The target is DNA-directed RNA polymerase subunit H from a Micrarchaeota archaeon.

Target sequence: MKKKTKIDVLEHHLVPKMRILGEKDKEKLLKKYGISEKDLPLMLADDPASKALGANPGDVVEIKREDPTGPNPYYRLVVAK

Starting nanobody, numbered sequentially along the chain: EVQLVESGGGLVQPGGSLRLSCTTSTSSLIRYAMGWYRQAPGKQRELVASIVGLDNTKYADSMKGRFTISRDNARNTVFLEMNNLTTEDTAVYYCNAKLQDTYAPGLDYWGQGTQVTVSS

The predicted pose of the binder on its target:
Amino acid sequence: MKKKTKIDVLEHHLVPKMRILGEKDKEKLLKKYGISEKDLPLMLADDPASKALGANPGDVVEIKREDPTGPNPYYRLVVAK
Amino acid sequence: EVQLVESGGGLVQPGGSLRLSCTTSTSSLIRYAMGWYRQAPGKQRELVASIVGLDNTKYADSMKGRFTISRDNARNTVFLEMNNLTTEDTAVYYCNAKLQDTYAPGLDYWGQGTQVTVSS
């Protein structure tokens, strides 16, 4: 049973700001750190945050936290399973 | 199933320095939150330093800028540089890895520890 929620997960609570990286930004990130997308921590396409973003497998999500000790955002690879 | 092996501990005089290493069996360190913890006799295990994501670091307040965590992703190794050591730094130091995939609860790995003893 599928139910469409009116509440946007990204706006309802104190959730970190998330966005899908564009292809150019993704390529720049991977090159800067000398990594491939498969080296990143994973999140599922079915995750509520992924659904709210409209993220698909292969997308890289940027996550900005309000932690003052961490100058760089976090990144995750979206996967089907 | 990630294996962690600490090395670099030993006996050092107050004011001295040590560099601890944690060699891991993972092929991707950045997929884990890597941390150093310590446990002195009669005390609870406490966080010393951690590195998460691409280069986000965190330190316990009691380290007062004396300790530096770093990571060599190509060698799958995490380091802790400890400077200006005091007898209160005497403890077993443990490496820890926490998988950061959002759907993999409870995957937390520990090394066997390396003893650091600060004594005159």
């Amino acid at each position: 049973m599928k139910k469409k929620t009116k509440i946007d997960v990204l706006e309802h609570h104190l959730v970190p700001k998330m966005r899908i990286l564009g292809e150019k930004d993704k390529e720049k990130l991977l090159k800067k750190y000398g990594i491939s997308e498969k080296d990143l921590p994973l999140m599922l396409a079915d995750d509520p945050a992924s659904k709210a973003l409209g993220a698909n497998p292969g997308d890289v999500v940027e996550i900005k936290r309000e932690d003052p000790t961490g100058p760089n955002p976090y990144y995750r690879l979206v996967v089907a399973k | 199933e990630v294996q962690l092996v600490e090395s670099g501990g030993g006996l050092v005089q107050p004011g001295g320095s040590l560099r601890l290493s944690c060699t891991t069996s993972t092929s991707s360190l950045i997929r884990y939150a890597m941390g150093w913890y310590r446990q002195a006799p009669g005390k609870q295990r406490e966080l010393v330093a951690s590195i998460v994501g691409l280069d986000n670091t965190k330190y316990a307040d009691s380290m007062k800028g004396r300790f530096t965590i770093s990571r060599d992703n190509a060698r799958n190794t995490v380091f802790l540089e400890m400077n200006n050591l005091t007898t209160e730094d005497t403890a077993v130091y443990y490496c820890n890895a926490k998988l950061q995939d959002t759907y993999a609860p409870g995957l937390d790995y520990w090394g066997q520890g390396t003893q650091v003893t600060v004594s005159s």

All structures and outcomes here are computed predictions, and none has been tested by experiment.

## Round 1: Position 30

If binder Ile30 is changed to His, binding is likely to be far poorer. In the parent, this CDR1 residue rests against target Ile35, Asp39 and Leu40. The variant cannot be placed reliably on the target, which suggests that a polar ring suits this partly aliphatic patch poorly.

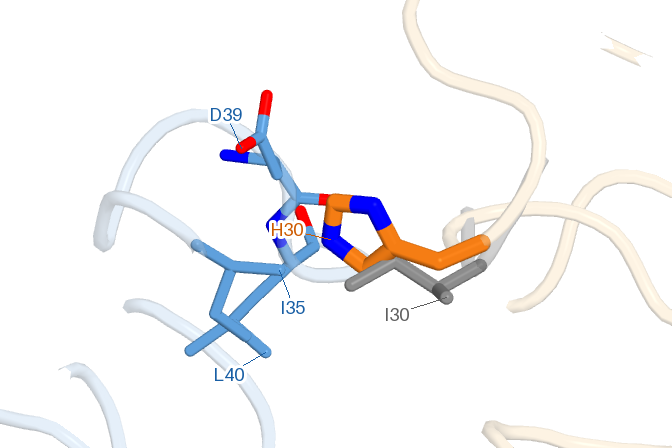
Ile30 to His on the parent's pose, with the old side chain gray, the new one orange, and target Ile35, Asp39 and Leu40 blue. Throughout, dashed lines are the polar contacts of just the one model drawn; the text follows the consensus of the predictions, so the two can differ.

## Round 2: Positions 29, 104 and 105

In the model, Leu29 to Pro in CDR1, with Ala104 to Ser and Pro105 to Asp in CDR3, renders the binder much less sticky toward the target. None of the original residues holds a steady contact, so lost contacts do not explain why the variant lacks a dependable pose. Adding one proline and removing another may disturb the loop shapes.

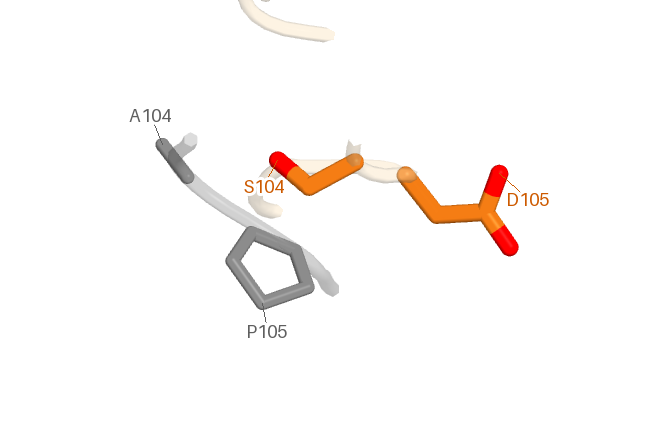
Ala104 to Ser and Pro105 to Asp on the parent's pose, with no target residue close enough to draw.

## Round 3: Positions 28, 53 and 103

With Ser28 to Phe, Gly53 to Val and Tyr103 to Asn, one in each CDR, predicted binding comes out far weaker than for the parent. Binder Ser28 originally hydrogen-bonds to the backbone of target Asp39, Gly53 grazes target Tyr74, and Tyr103 lies on target Leu42 and Leu44. No convincing complex emerges. Losing the serine hydroxyl or the aromatic cover over the leucines could matter, but the effects cannot be separated.

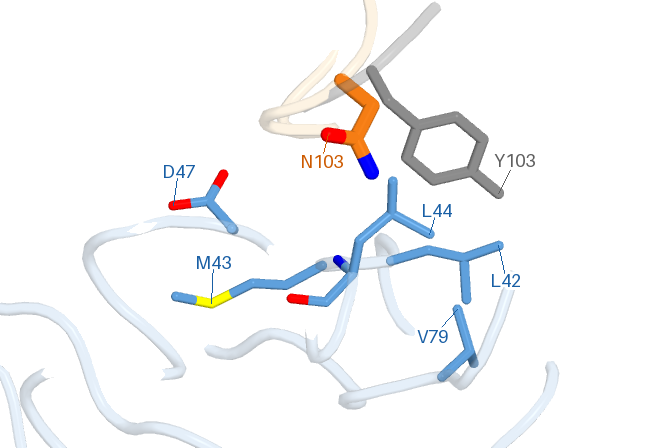
Tyr103 to Asn beside target Leu42, Met43, Leu44, Asp47 and Val79.

## Round 4: Position 102

If Thr102 in CDR3 is changed to Ile, binding is expected to be far poorer. The threonine pairs its backbone with that of target Leu42 and sits against target Met43 and Arg76. Isoleucine keeps the branching but trades the hydroxyl for extra hydrocarbon, which may disturb this close approach. The variant's placement is uncertain.

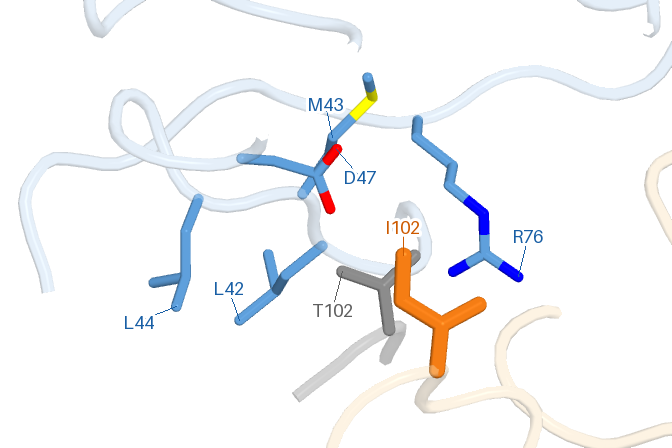
Thr102 to Ile among target Leu42, Met43, Leu44, Asp47 and Arg76.

## Round 5: Positions 30, 31 and 102

Together, Ile30 to Val, Arg31 to Lys and Thr102 to Ile render the modelled binder less sticky. Val30 keeps contact with target Ile35 and Asp39 but not Leu40. Lys31 replaces the arginine's packing along target Leu40, Pro41 and Leu42 with a contact to Asp39 and hydrogen bonds to the backbones of Lys38 and Leu40.

Binder Ser28 shifts its hydrogen bond from the backbone of target Asp39 to its side chain, and framework Asn73 reaches target Tyr33 and Ile35. However, Ile102 only brushes target Asp47 and Arg76, and binder positions 101 and 102 both lose their hydrogen bonds to target Leu42. This loosening of CDR3 may outweigh the gains.

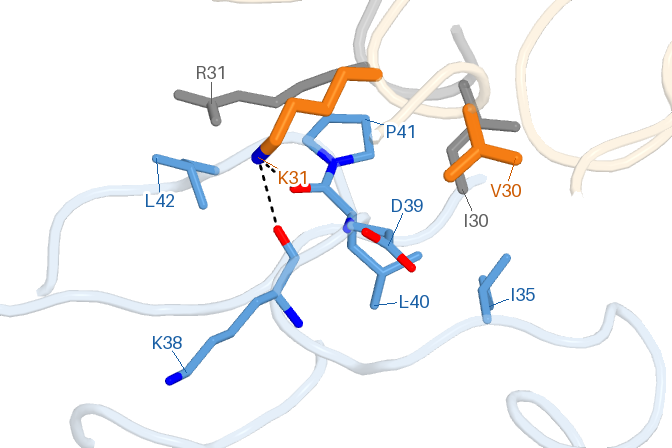
Arg31 to Lys and Ile30 to Val near target Ile35 and the stretch from Lys38 to Leu42.

## Round 6: Position 54

With Leu54 to Tyr in CDR2, computed binding comes out far weaker than for the parent. The leucine occupies a hydrophobic patch formed by target Leu29, Tyr33 and Tyr75. A long, rigid phenol may be too large for this space, although the variant gives no trustworthy pose to confirm it.

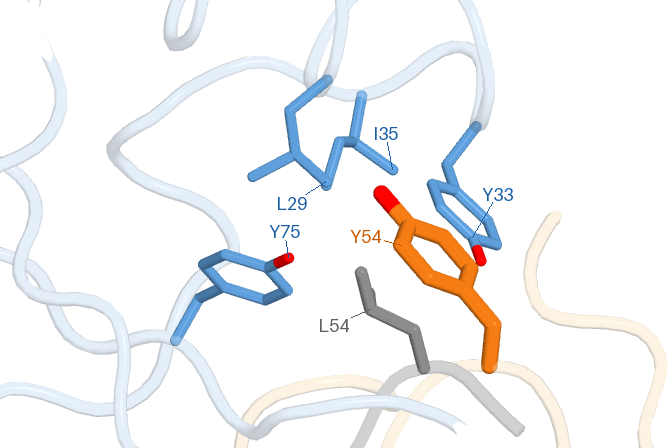
Leu54 to Tyr on the parent's pose, with target Leu29, Tyr33, Ile35 and Tyr75.

## Round 7: Position 102

If Thr102 is changed to Tyr, predicted binding is far poorer. No reliable arrangement replaces the threonine's contacts with target Leu42, Met43 and Arg76. As with isoleucine, a larger side chain may keep the two backbones from pairing.

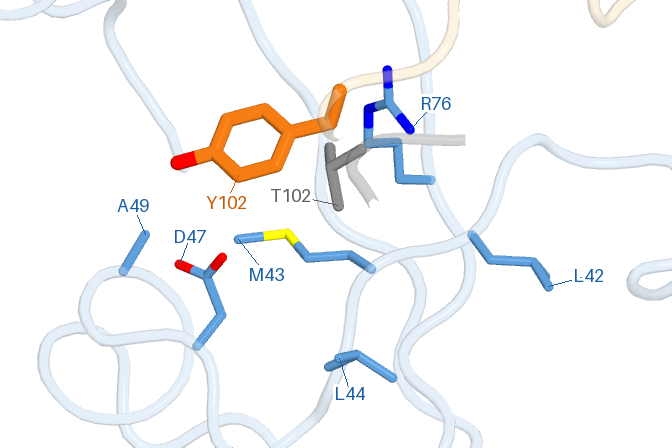
Thr102 to Tyr near target Leu42, Met43, Leu44, Asp47, Ala49 and Arg76.

## Round 8: Position 101

In the prediction, Asp101 to Arg in CDR3 renders the binder much less sticky. The aspartate touches target Leu42 and hydrogen-bonds to its backbone, whereas the variant has no well-defined placement. Arginine replaces a short hydrogen-bond acceptor with a long donor, and its positive charge may be unfavorable near target Arg76.

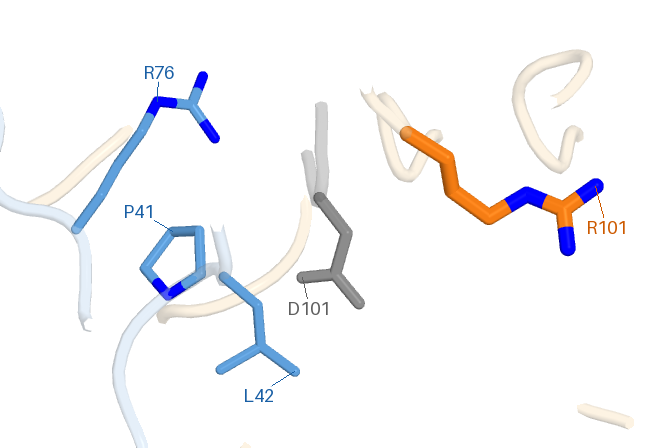
Asp101 to Arg on the parent's pose, with target Pro41, Leu42 and Arg76.

## Round 9: Position 58

With Lys58 to Tyr in CDR2, predicted binding comes out about equal to the parent's. The lysine has no steady contact, while the tyrosine hydrogen-bonds to target Tyr74. The new bond may merely replace one to water. The substitution is not kept.

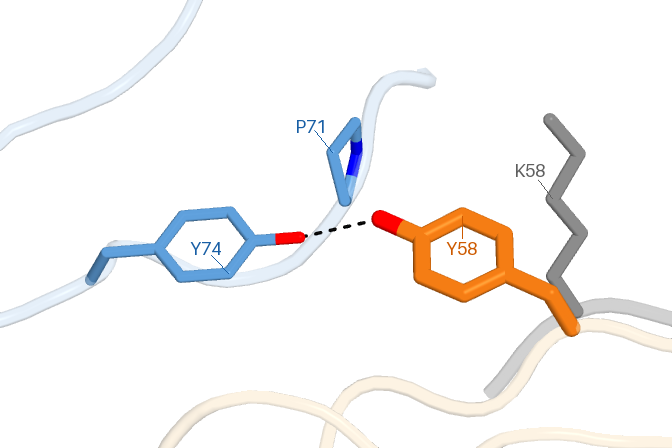
Lys58 to Tyr beside target Pro71 and Tyr74.

## Round 10: Positions 28, 56 and 101

If Ser28 to Pro, Asn56 to Leu and Asp101 to Pro are combined, binding is expected to be far poorer. The original side chains hydrogen-bond to the target backbone at Asp39, Asn72 and Leu42, respectively, and Asn56 in CDR2 also leans on target Tyr74. None of the new side chains can form such bonds, which may explain why no credible complex appears. No single substitution can be blamed.

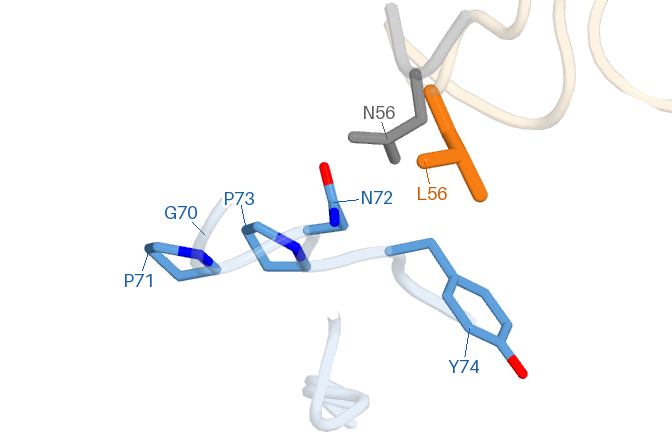
Asn56 to Leu beside target Gly70, Pro71, Asn72, Pro73 and Tyr74.

## Round 11: Position 31

On its own, Arg31 to Lys in CDR1 renders the modelled binder much less sticky. Lysine again touches target Asp39 and bonds to the backbones of Lys38 and Leu40, but the packing along target Leu40, Pro41 and Leu42 disappears. Binder Thr102 also loses target Met43. Since the charge is unchanged, arginine's reach and flat guanidinium group probably matter more than the added bonds.

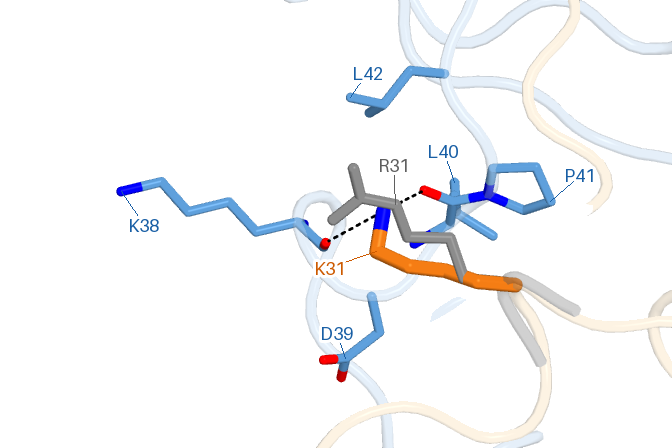
Arg31 to Lys along target Lys38, Asp39, Leu40, Pro41 and Leu42.

## Round 12: Position 30

With Ile30 to Val alone, predicted binding comes out stronger than for the parent. Valine, one carbon smaller, retains target Ile35 and Asp39 and gives up Leu40. Binder Arg31 gains a backbone-to-backbone hydrogen bond with target Asp39, Ser28 moves its bond to that residue's side chain, and framework Asn73 bonds to the backbone of target Tyr33.

The smaller residue may let CDR1 settle more favorably, and the setback in round 5 thus seems to stem from the other substitutions. This variant replaces the starting design as the parent.

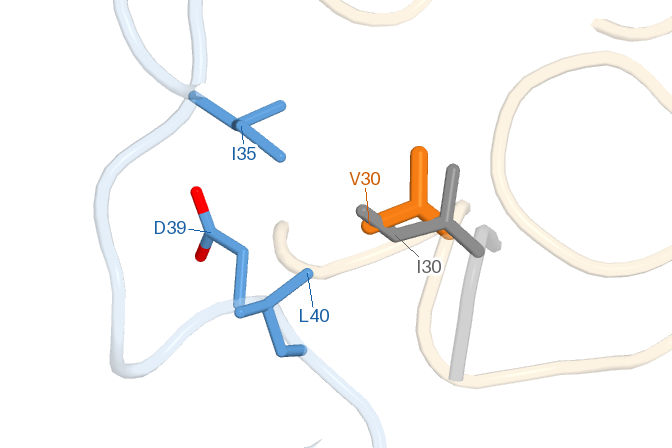
Ile30 to Val beside target Ile35, Asp39 and Leu40.

## Round 13: Position 101

If Asp101 is changed to Gly, computed binding is far poorer. Glycine removes the side chain that bonds to target Leu42, and the binding mode becomes uncertain. Because both glycine and arginine fare badly, loss of the aspartate's own interaction is a likelier cause than crowding alone.

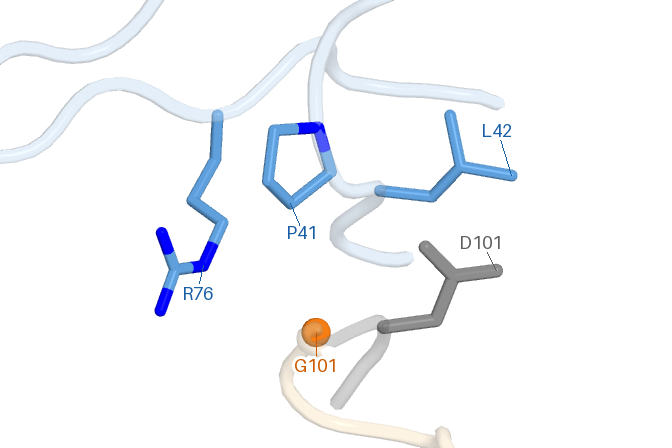
Asp101 to Gly near target Pro41, Leu42 and Arg76.

## Round 14: Position 29

In the model, binder Leu29 to Ile renders the nanobody stickier toward the target. Neither residue makes a steady contact, so the contacts do not explain the gain. An effect of side-chain branching on CDR1 shape is possible. Ile29 joins Val30 in the parent.

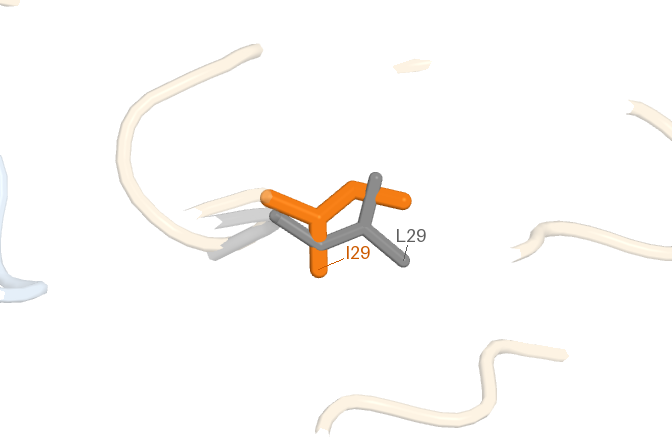
Binder Leu29 to Ile, with no target residue close enough to draw.

## Round 15: Positions 53, 54 and 108

With Gly53 to Asn and Leu54 to Val in CDR2, plus Asp108 to Ser in CDR3, predicted binding comes out stronger than for the parent. Where glycine only grazes target Tyr74, Asn53 lies against it and hydrogen-bonds to the backbone of target Tyr75. Val54 keeps target Tyr33 and Tyr75 but releases target Leu29. Position 108 has no steady contact before or after.

The backbone of binder Asp55 gains a hydrogen bond to target Asn72, and binder Asn56 gains one to the backbone of target Pro73. Meanwhile, Asp55 loses a bond to target Tyr33, and Val30 eases away from target Ile35 and Asp39. Better CDR2 hydrogen bonding plausibly drives the gain, though no substitution is isolated. All three are carried forward.

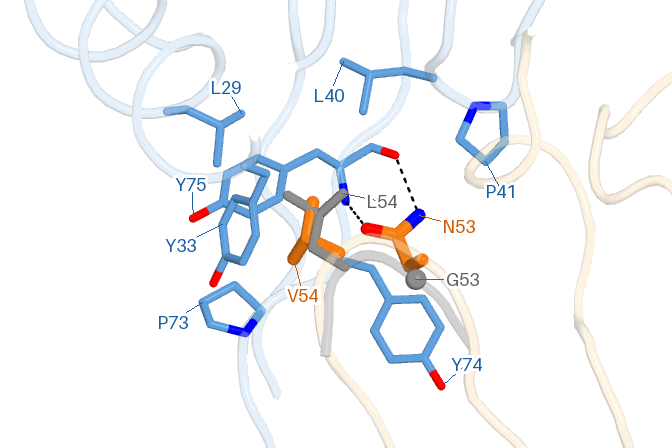
Leu54 to Val and Gly53 to Asn, with target residues including Leu29, Tyr33, Pro73, Tyr74 and Tyr75.

## Round 16: Positions 27, 30 and 100

If Ser27 to Val, Val30 to Leu and Gln100 to Lys are combined, binding is expected to be far poorer. In the parent, Ser27 and Val30 only skim the target around Asp39, while Gln100 in CDR3 rests on target Pro41 and bonds through its backbone to target Arg76. The variant has no reliable pose. Leucine may crowd CDR1, or lysine may be repelled by the target arginine, but the causes cannot be separated.

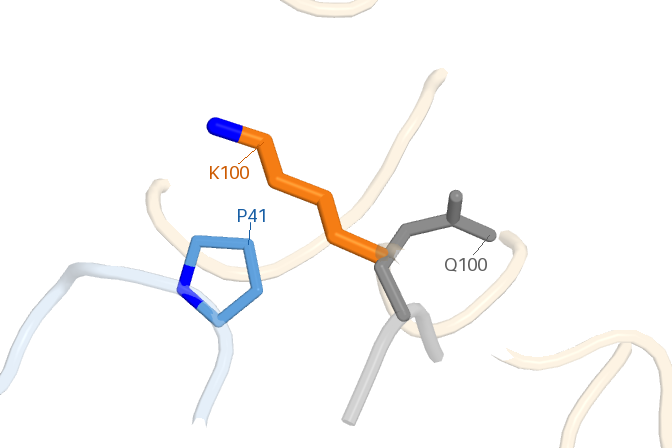
Gln100 to Lys on the parent's pose, beside target Pro41.

## Round 17: Position 53

In the prediction, Asn53 to Tyr renders the binder much less sticky. The asparagine fits against target Tyr74 and bonds to the backbone of target Tyr75. The bulkier tyrosine probably cannot reproduce this geometry, and no dependable complex results. The parent is retained.

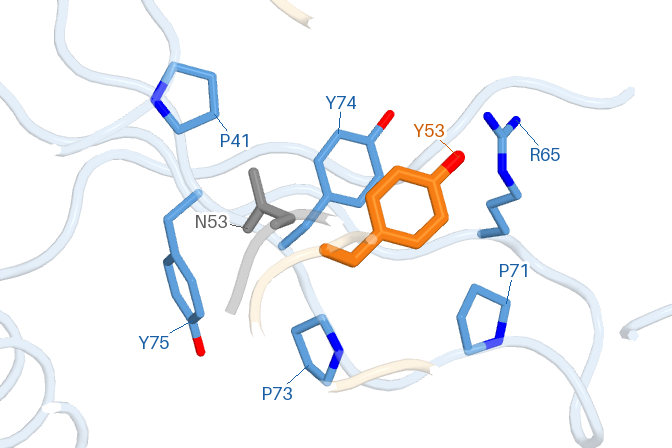
Asn53 to Tyr near target Pro41, Arg65, Pro71, Pro73, Tyr74 and Tyr75.

## Final design and target preferences

The best design comes from round 15 and is predicted to bind far better than the start. It carries Leu29 to Ile, Ile30 to Val, Gly53 to Asn, Leu54 to Val and Asp108 to Ser.

Final sequence: EVQLVESGGGLVQPGGSLRLSCTTSTSSIVRYAMGWYRQAPGKQRELVASIVNVDNTKYADSMKGRFTISRDNARNTVFLEMNNLTTEDTAVYYCNAKLQDTYAPGLSYWGQGTQVTVSS

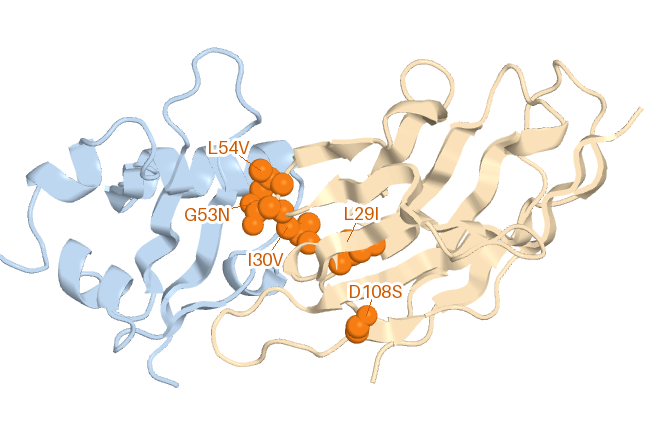
The final complex, with the target pale blue, the binder pale orange and side chains that differ from the start as orange spheres.

The predictions favor a binder that hydrogen-bonds to the target backbone from Asp39 to Leu42 and from Asn72 to Tyr75, while covering neighboring hydrophobic side chains. In CDR3, they favor a short acceptor, Asp101, and a small polar residue, Thr102, against target Leu42. These are flanked by Gln100 on target Pro41 and aromatic Tyr103 over target Leu42 and Leu44, neither of which is varied alone.

In CDR1, the preferred residues are Ile29, a small aliphatic Val30 and a long Arg31, with the Ser28 hydroxyl engaging target Asp39. In CDR2, the favored design presents amides at 53 and 56 to the target backbone and compact hydrophobic residues at 52 and 54 to the target tyrosines.

The predictions disfavor aromatic rings at binder positions 30, 53, 54 and 102, replacement of Asp101, and even the conservative-looking Arg31 to Lys and Thr102 to Ile. An extra hydrogen bond alone does not ensure better predicted binding, especially when it costs existing packing.